Researcher: The nanobody covers a patch of strands and a neighbouring helix on tail protein X from Anaerotignum. Numbering is sequential along each chain, not by an antibody scheme.

Target: MKVEILGYEDYITAEGDTFDILAFKYYTNEKLSSYIIQANLDYVDTLIFEQGISLSIPILNMTEVPESLPPWRKGETS

Starting nanobody: QVQLQESGGGLVQAGGSLRLSCTVSGRISSTSTFGWFRQAAGKGREFVAAMRWITGRTYHTDSVKGRFTISKDSAKNTMYLQMNSLKPEDTAVYYCAHGDRRIGLLQPEKQENWGQGTQVTVSS

Folding the sequences together gives this model.
């Protein structure tokens, strides 16, 4: 899976937001919360947001990459 | 429902330019996002560019950034893709697409409506 960050959009938190909730909201995948965290490192230790915090939300493009082999085995599979 | 129709494809030499049009009919909402995707022979659809309709914010994949420009004419309900400095690698069927919600992940699977596609062929 290759991920491209296309840009950012501002979001103002609601009371009770978490990085995981926001990843689900914007990406339908809470496992992508690390992209939001990396764009908002001032808040890396915030577990639950209060209302009114400004965050930058990465806009993503994700592409499947061909299954790759370890470097020492390239060219041996079909 | 939103209906989409592409036009403007064709054959062009490498280094040339084309402008694609996507005419939109139906209901456009404040959360509508329109995009261009392309599909080369034997491959899946890939993201090219997108626009948040109301705000005009645009996004482009790195391989076309600086060469392709997405734009709109709201009076004509038409979205455009201006393609400059075309390369043979840009050869594909180009589709316009629409999603009616604000999303942060611009994948083919997130699009709700598609046009029929227009062929762009770039000769070397």
């Amino acid at each position: 899976m290759k991920v491209e960050i296309l840009g950012y959009e501002d979001y103002i938190t609601a009371e009770g937001d978490t990085f995981d909730i926001l990843a689900f909201k914007y990406y339908t995948n809470e496992k992508l919360s690390s992209y939001i965290i990396q764009a908002n490192l001032d808040y890396v230790d915030t577990l639950i947001f209060e209302q009114g915090i400004s965050l930058s939300i990465p806009i993503l493009n994700m592409t499947e990459v061909p299954e790759s082999l370890p470097p020492w085995r390239k060219g041996e599979t079909s | 429902q939103v209906q989409l129709q592409e036009s403007g494809g064709g054959l062009v030499q490498a280094g040339g330019s084309l402008r694609l049009s996507c005419t939109v009919s139906g209901r456009i909402s404040s959360t509508s996002t329109f995009g261009w995707f392309r599909q080369a022979a034997g491959k899946g659809r890939e993201f090219v560019a997108a626009m948040r309709w109301i705000t005009g914010r645009t996004y482009h994949t790195d391989s076309v950034k600086g060469r392709f420009t997405i734009s709109k004419d709201s009076a004509k309900n038409t979205m455009y893709l201006q393609m400059n400095s075309l390369k043979p690698e840009d050869t594909a069927v180009y589709y316009c697409a629409h999603g009616d919600r604000r999303i942060g992940l611009l994948q083919p699977e997130k699009q709700e409506n598609w046009g029929q596609g227009t062929q762009v062929t770039v000769s070397s």

How do they meet?

Modeller: All structures and binding verdicts here come from computation, not experiment. The binder's CDR2 lies along target L6 to E9, its framework reaches target E4, L6 and N61, and its CDR3 runs between target Y26 to T28 and I59 to M62. This design is the first template, meaning the best so far, on which each step builds.

Researcher: The first step is R52K+L105V. Binder R52 forms a salt bridge with target E9, and L105 rests against target Y27, L60 and M62.

Modeller: Predicted binding is weaker, with no reliable pose to inspect. Lysine keeps the charge but loses arginine's broad hydrogen-bonding head, and valine is shorter than leucine, so either could loosen the fit.

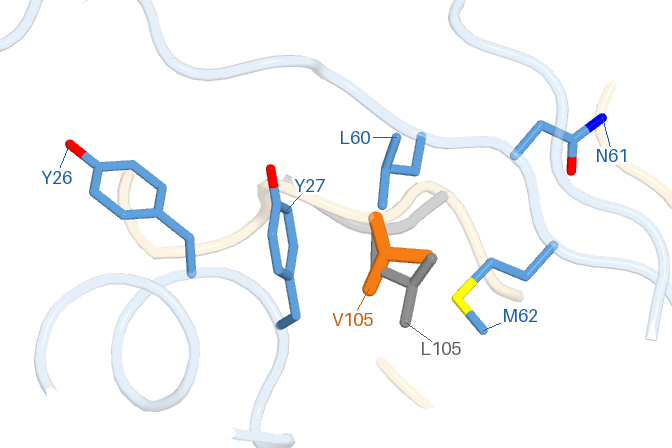
L105V near target Y27, L60 and M62, with the old side chain gray, the new one orange and target residues blue. These views use one predicted model apiece and draw its polar contacts as dashes; the text counts only contacts that most of the models share.

Researcher: What about L105N+Q107D? Besides the same leucine, this replaces Q107, which touches target M62 and hydrogen-bonds to its backbone.

Modeller: The predicted effect is negative, and the binder's placement is uncertain. Putting polar and charged groups beside largely nonpolar target residues is probably unfavorable.

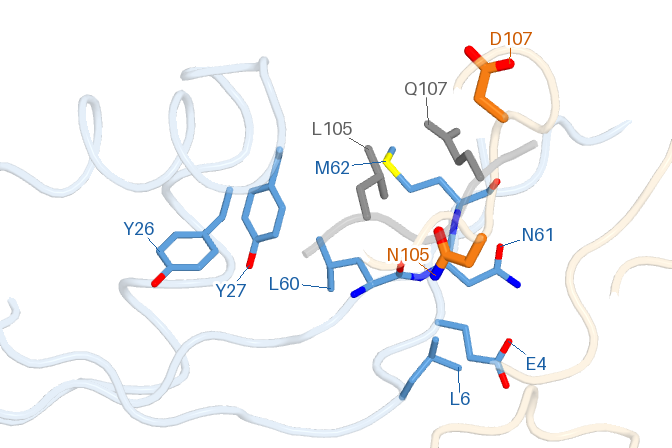
L105N+Q107D laid onto the template's pose, near target Y27, L60 and M62.

Researcher: Next is R57N+L105R+L106V. Binder R57 hydrogen-bonds to the backbone of target Y8. L106, beside L105, touches target L6 and I59 and pairs backbones with L60.

Modeller: Predicted binding is greatly reduced, and no dependable pose emerges. A charge on the nonpolar patch and shortened side chains at the other positions are all plausible causes.

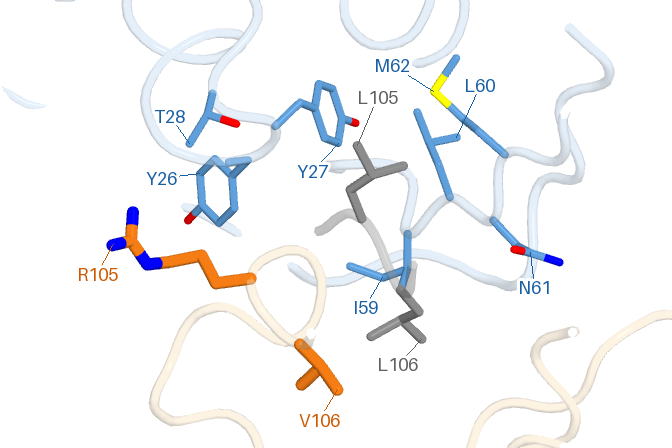
L105R+L106V laid onto the template's pose, near target Y27, I59, L60 and M62.

Researcher: And G104P+L106I? Binder G104 makes backbone hydrogen bonds with target Y26 and L60, next to L106's pairing with L60.

Modeller: It comes out behind in the prediction, without a settled pose. Proline lacks a backbone NH and isoleucine branches close to the main chain, so either might disturb that pairing.

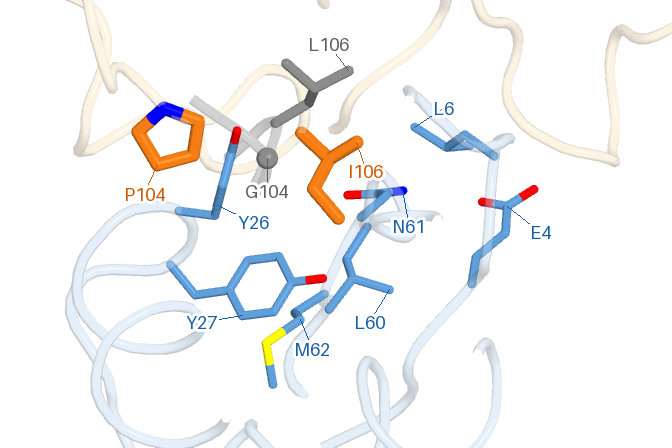
G104P+L106I laid onto the template's pose, near target L6, Y26 and L60.

Researcher: R57L+Y59H replaces the arginine bonded to target Y8, plus binder Y59, which covers target L6, G7, E9 and I59 and hydrogen-bonds to E9.

Modeller: Predicted binding is reduced, and the new contacts are unclear. Leucine's side chain cannot hydrogen-bond, and histidine's smaller ring may not span the same surface.

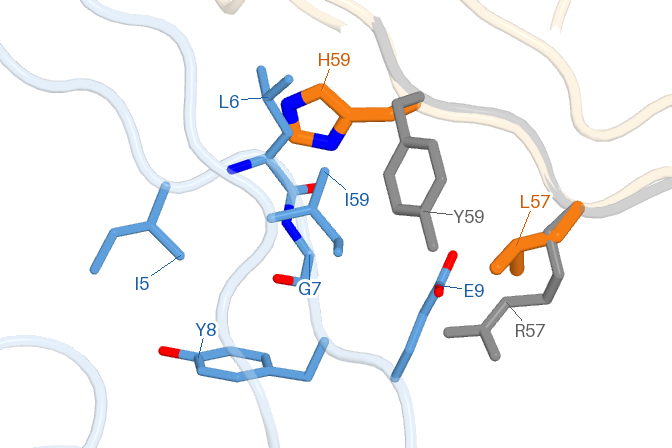
R57L+Y59H laid onto the template's pose, near target L6 to E9 and I59.

Researcher: How does I54G+Q107M fare? Binder I54 has no persistent target contact, while Q107 lies against target M62 and bonds to its backbone.

Modeller: Predicted binding is improved, making this the template. M107 loses the hydrogen bond but still touches target M62, L105 adds contact with target N61, and G54 stays off the target. A flexible nonpolar side chain may suit M62, though the replacements cannot be credited separately.

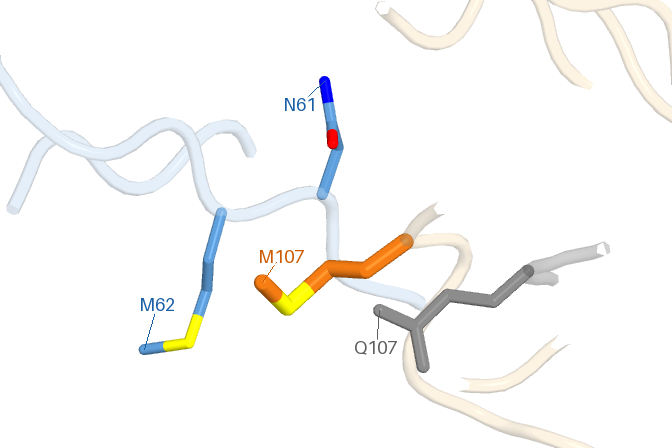
Q107M beside target N61 and M62.

Researcher: Then comes T55S+G99S, in CDR2 and CDR3 respectively. Neither old residue consistently touches the target.

Modeller: The predicted effect is positive, and both replacements join the template. Neither serine makes lasting contact, but binder R52 now lies against target E9 as well as forming its salt bridge. The loops may settle differently; the contacts explain little more.

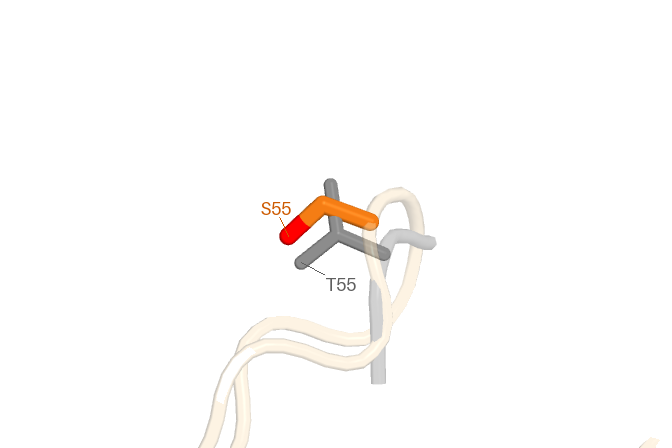
T55S, with no target residue close enough to be drawn.

Researcher: What of Y59W+R101N? Binder Y59 covers the target strand and bonds to E9, whereas R101 only grazes target K25 and T28.

Modeller: This one comes out behind in the prediction. W59 covers the same residues but hydrogen-bonds to the backbone of target Y8 instead of E9. N101 makes no regular contact, binder R102 gains contact with target Y26, and R52 loses its close fit against E9. A weakened hold on E9 is a likely cost.

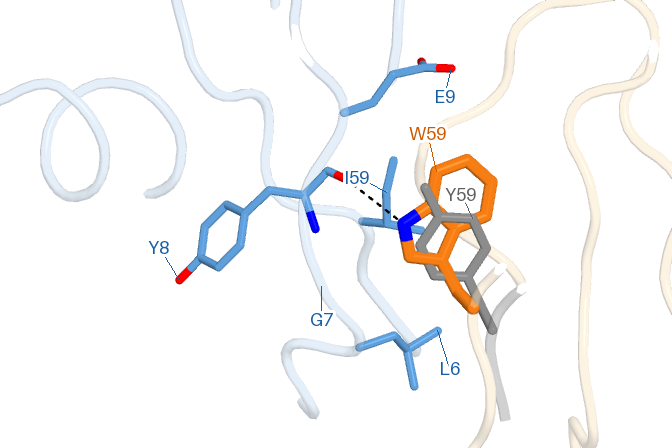
Y59W beside target L6 to E9 and I59.

Researcher: R52Y+R57M replaces the CDR2 arginines that engage target E9 and the backbone of Y8.

Modeller: Predicted binding is much weaker, with no trustworthy pose. Neither replacement is positively charged, and methionine is a poor hydrogen-bonding partner, so CDR2 probably loses its polar anchors.

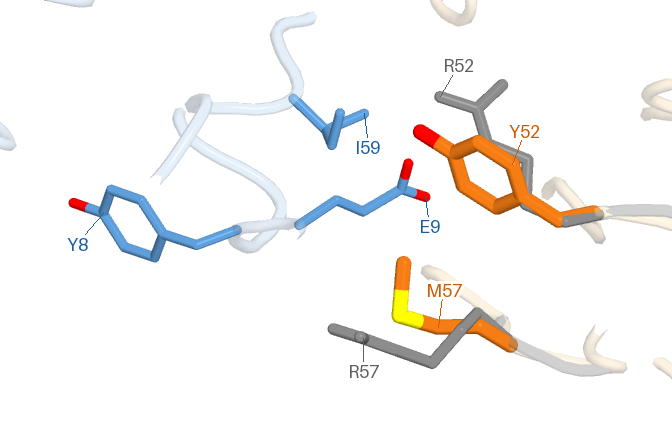
R52Y+R57M laid onto the template's pose, near target Y8, E9 and I59.

Researcher: Consider R102K+L105A. In this template, binder R102 forms a salt bridge with target E9, and L105 touches target Y27, L60, N61 and M62.

Modeller: The predicted effect is strongly negative, and the pose is unresolved. Lysine preserves the charge, whereas alanine removes most of leucine's bulk. That makes lost packing the likelier cause, though it is not isolated.

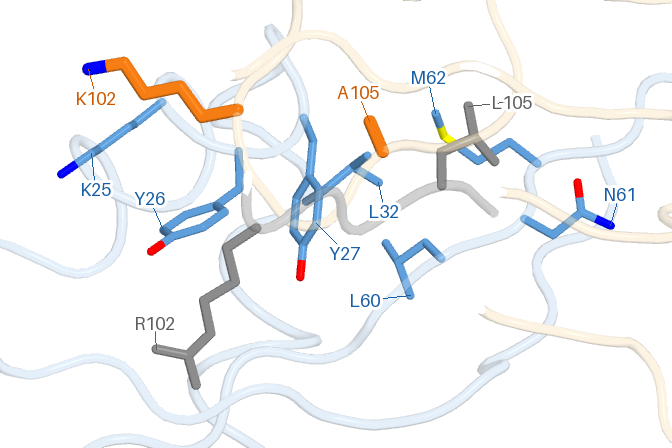
R102K+L105A near target Y26, Y27, L60 and M62.

Researcher: What if those same residues, with the same contacts, become R102L+L105N?

Modeller: Predicted binding is reduced. L102 touches target Y26 but cannot form the salt bridge, and N105 keeps target Y27 and M62 while losing L60 and N61. Asparagine seems to fill this nonpolar site less well than leucine.

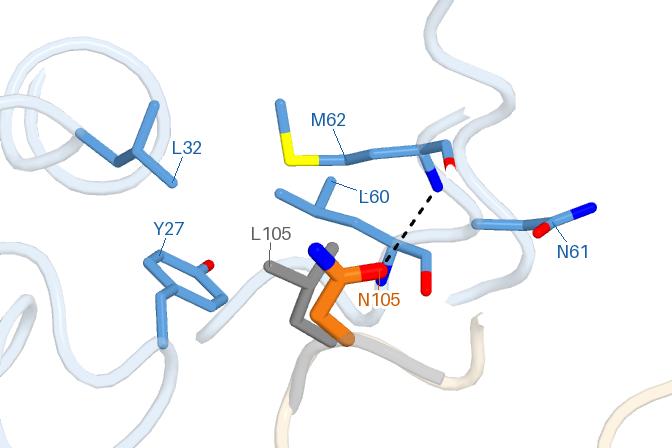
L105N near target Y27, L60, N61 and M62.

Researcher: Next, R101T+G104R. Binder R101 brushes target K25 and T28, and G104 pairs backbones with target Y26 and L60.

Modeller: It comes out far behind in the prediction. T101 has no stable contact. R104 gains a salt bridge and a hydrogen bond with target E9, touches Y26, Y27, I57 and I59, and keeps the L60 bond. But the backbone bond to Y26 goes, as do binder K110's bond to the backbone of target Y27 and R52's close fit against E9. The added bulk probably displaces the loop, outweighing the new contacts.

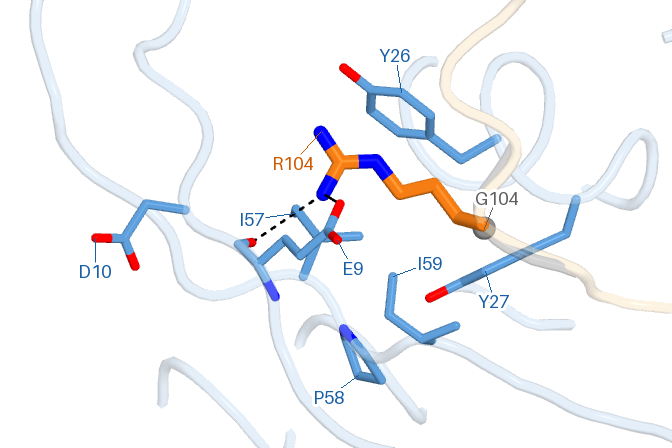
G104R among target E9, Y26, Y27, I57 and I59.

Researcher: Y59S+R101I changes the binder tyrosine covering target L6, G7, E9 and I59, along with the arginine skimming K25 and T28.

Modeller: Predicted binding is sharply reduced, and no convincing pose appears. Serine keeps a hydroxyl but lacks the ring's area and reach, which probably matters more than R101's marginal contact.

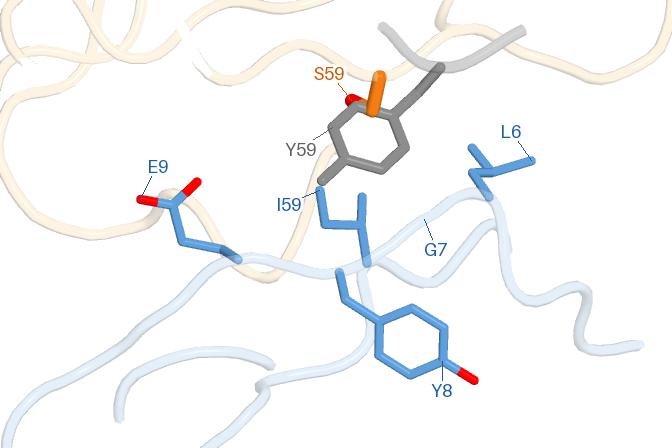
Y59S near target L6 to E9 and I59.

Researcher: And R52P+R57Y, at the arginines holding target E9 and the backbone of Y8?

Modeller: Predicted binding is far weaker, again with uncertain placement. The salt bridge from position 52 becomes impossible, and proline may also distort CDR2.

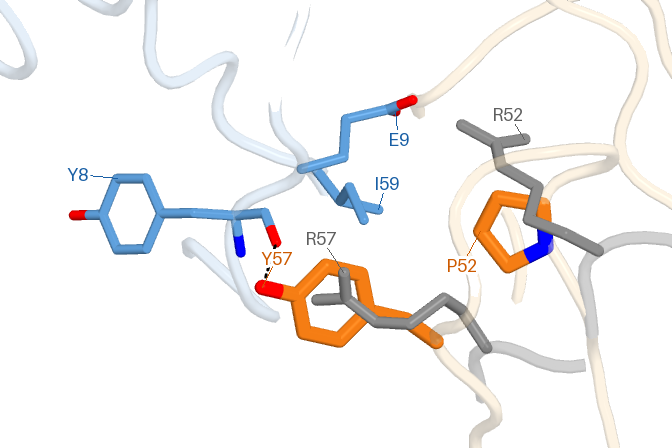
R52P+R57Y laid onto the template's pose, near target Y8, E9 and I59.

Researcher: Now K110N+Q111F+E112D, in CDR3. Binder K110 hydrogen-bonds to target T28 and the backbone of Y27, while Q111 and E112 have no sustained target contact.

Modeller: Predicted binding is stronger, so this becomes the template. N110 only brushes target Y27 and T28, and F111 and D112 stay off the target. Binder L105 gains a backbone bond with target Y26, and R102 touches Y26 while giving up its E9 salt bridge. L106 loses target L6. CDR3 may seat better against the helix, but no single replacement can be credited.

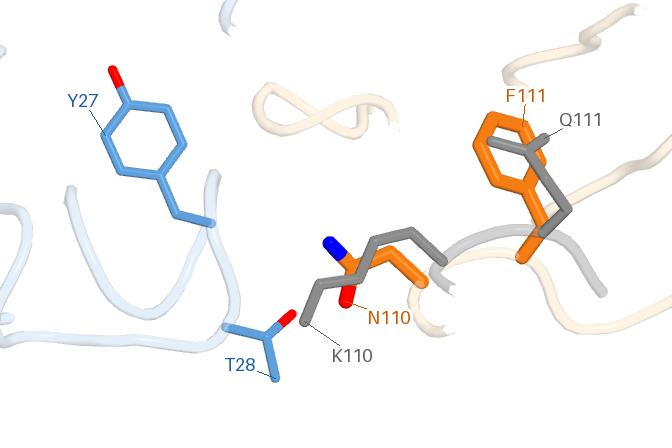
K110N+Q111F, with target Y27 and T28.

Researcher: What does Y59K+G104W do? Binder Y59 still covers the strand and bonds to target E9, and G104 pairs with target Y26 and L60.

Modeller: The predicted effect is strongly negative. K59 touches only target L6. W104 touches target Y26, Y27 and I57 and keeps the L60 bond, but loses the backbone bond to Y26. Binder R57 trades target Y8 for a salt bridge with E9, and L106 regains L6, while R52 loses its close fit against E9 and R102 leaves Y26. Lost aromatic cover and crowding at 104 probably both contribute.

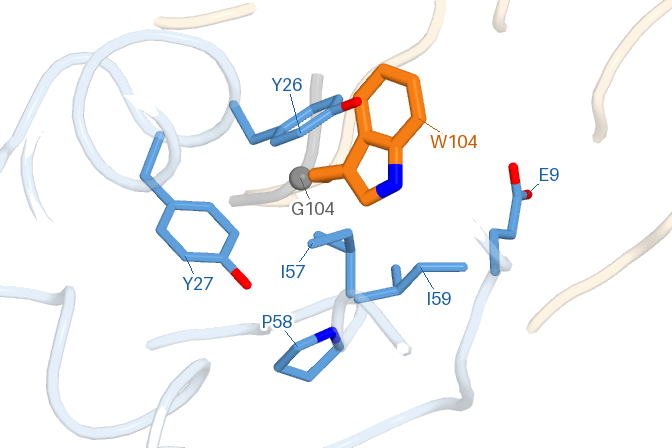
G104W among target E9, Y26, Y27, I57 and I59.

Researcher: Which design is best overall?

Modeller: The template carrying I54G+T55S+G99S+Q107M+K110N+Q111F+E112D. Its predicted binding is much stronger than the starting design's, and its interface is modelled with confidence.

Final nanobody: QVQLQESGGGLVQAGGSLRLSCTVSGRISSTSTFGWFRQAAGKGREFVAAMRWGSGRTYHTDSVKGRFTISKDSAKNTMYLQMNSLKPEDTAVYYCAHSDRRIGLLMPENFDNWGQGTQVTVSS

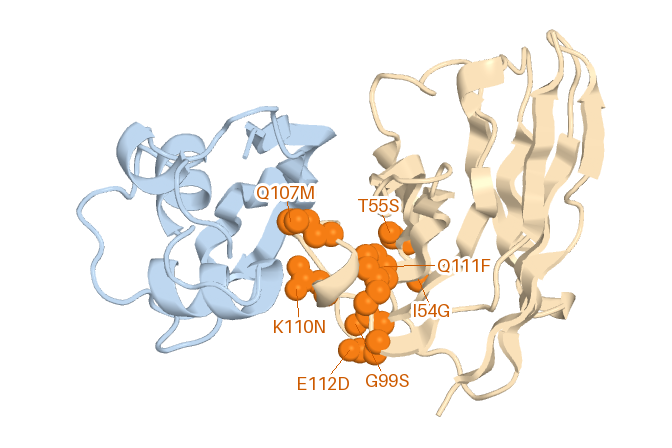
The final complex, with the target pale blue, the binder pale orange and side chains that differ from the start as orange spheres.

Researcher: So what does this target want from a binder?

Modeller: Along the strand from target L6 to E9, the predictions favor binder R52 for the salt bridge with E9, R57 for the backbone of Y8, and Y59 for both an aromatic surface and a hydrogen bond to E9. Framework F47 covers target L6 and N61, though no step varies it.

In CDR3, they favor glycine at 104, allowing backbone pairing with target Y26 and L60, followed by nonpolar side chains: L105 against target Y27 and L60 to M62, L106 against I59, and M107 against M1 and M62.

They disfavor proline or bulk at 104, shorter or polar side chains at 105, and replacing the CDR2 arginines or tyrosine. The predicted gains come from changes around this core, often at positions with little target contact. Since every step combines replacements, these preferences for single positions remain inferences.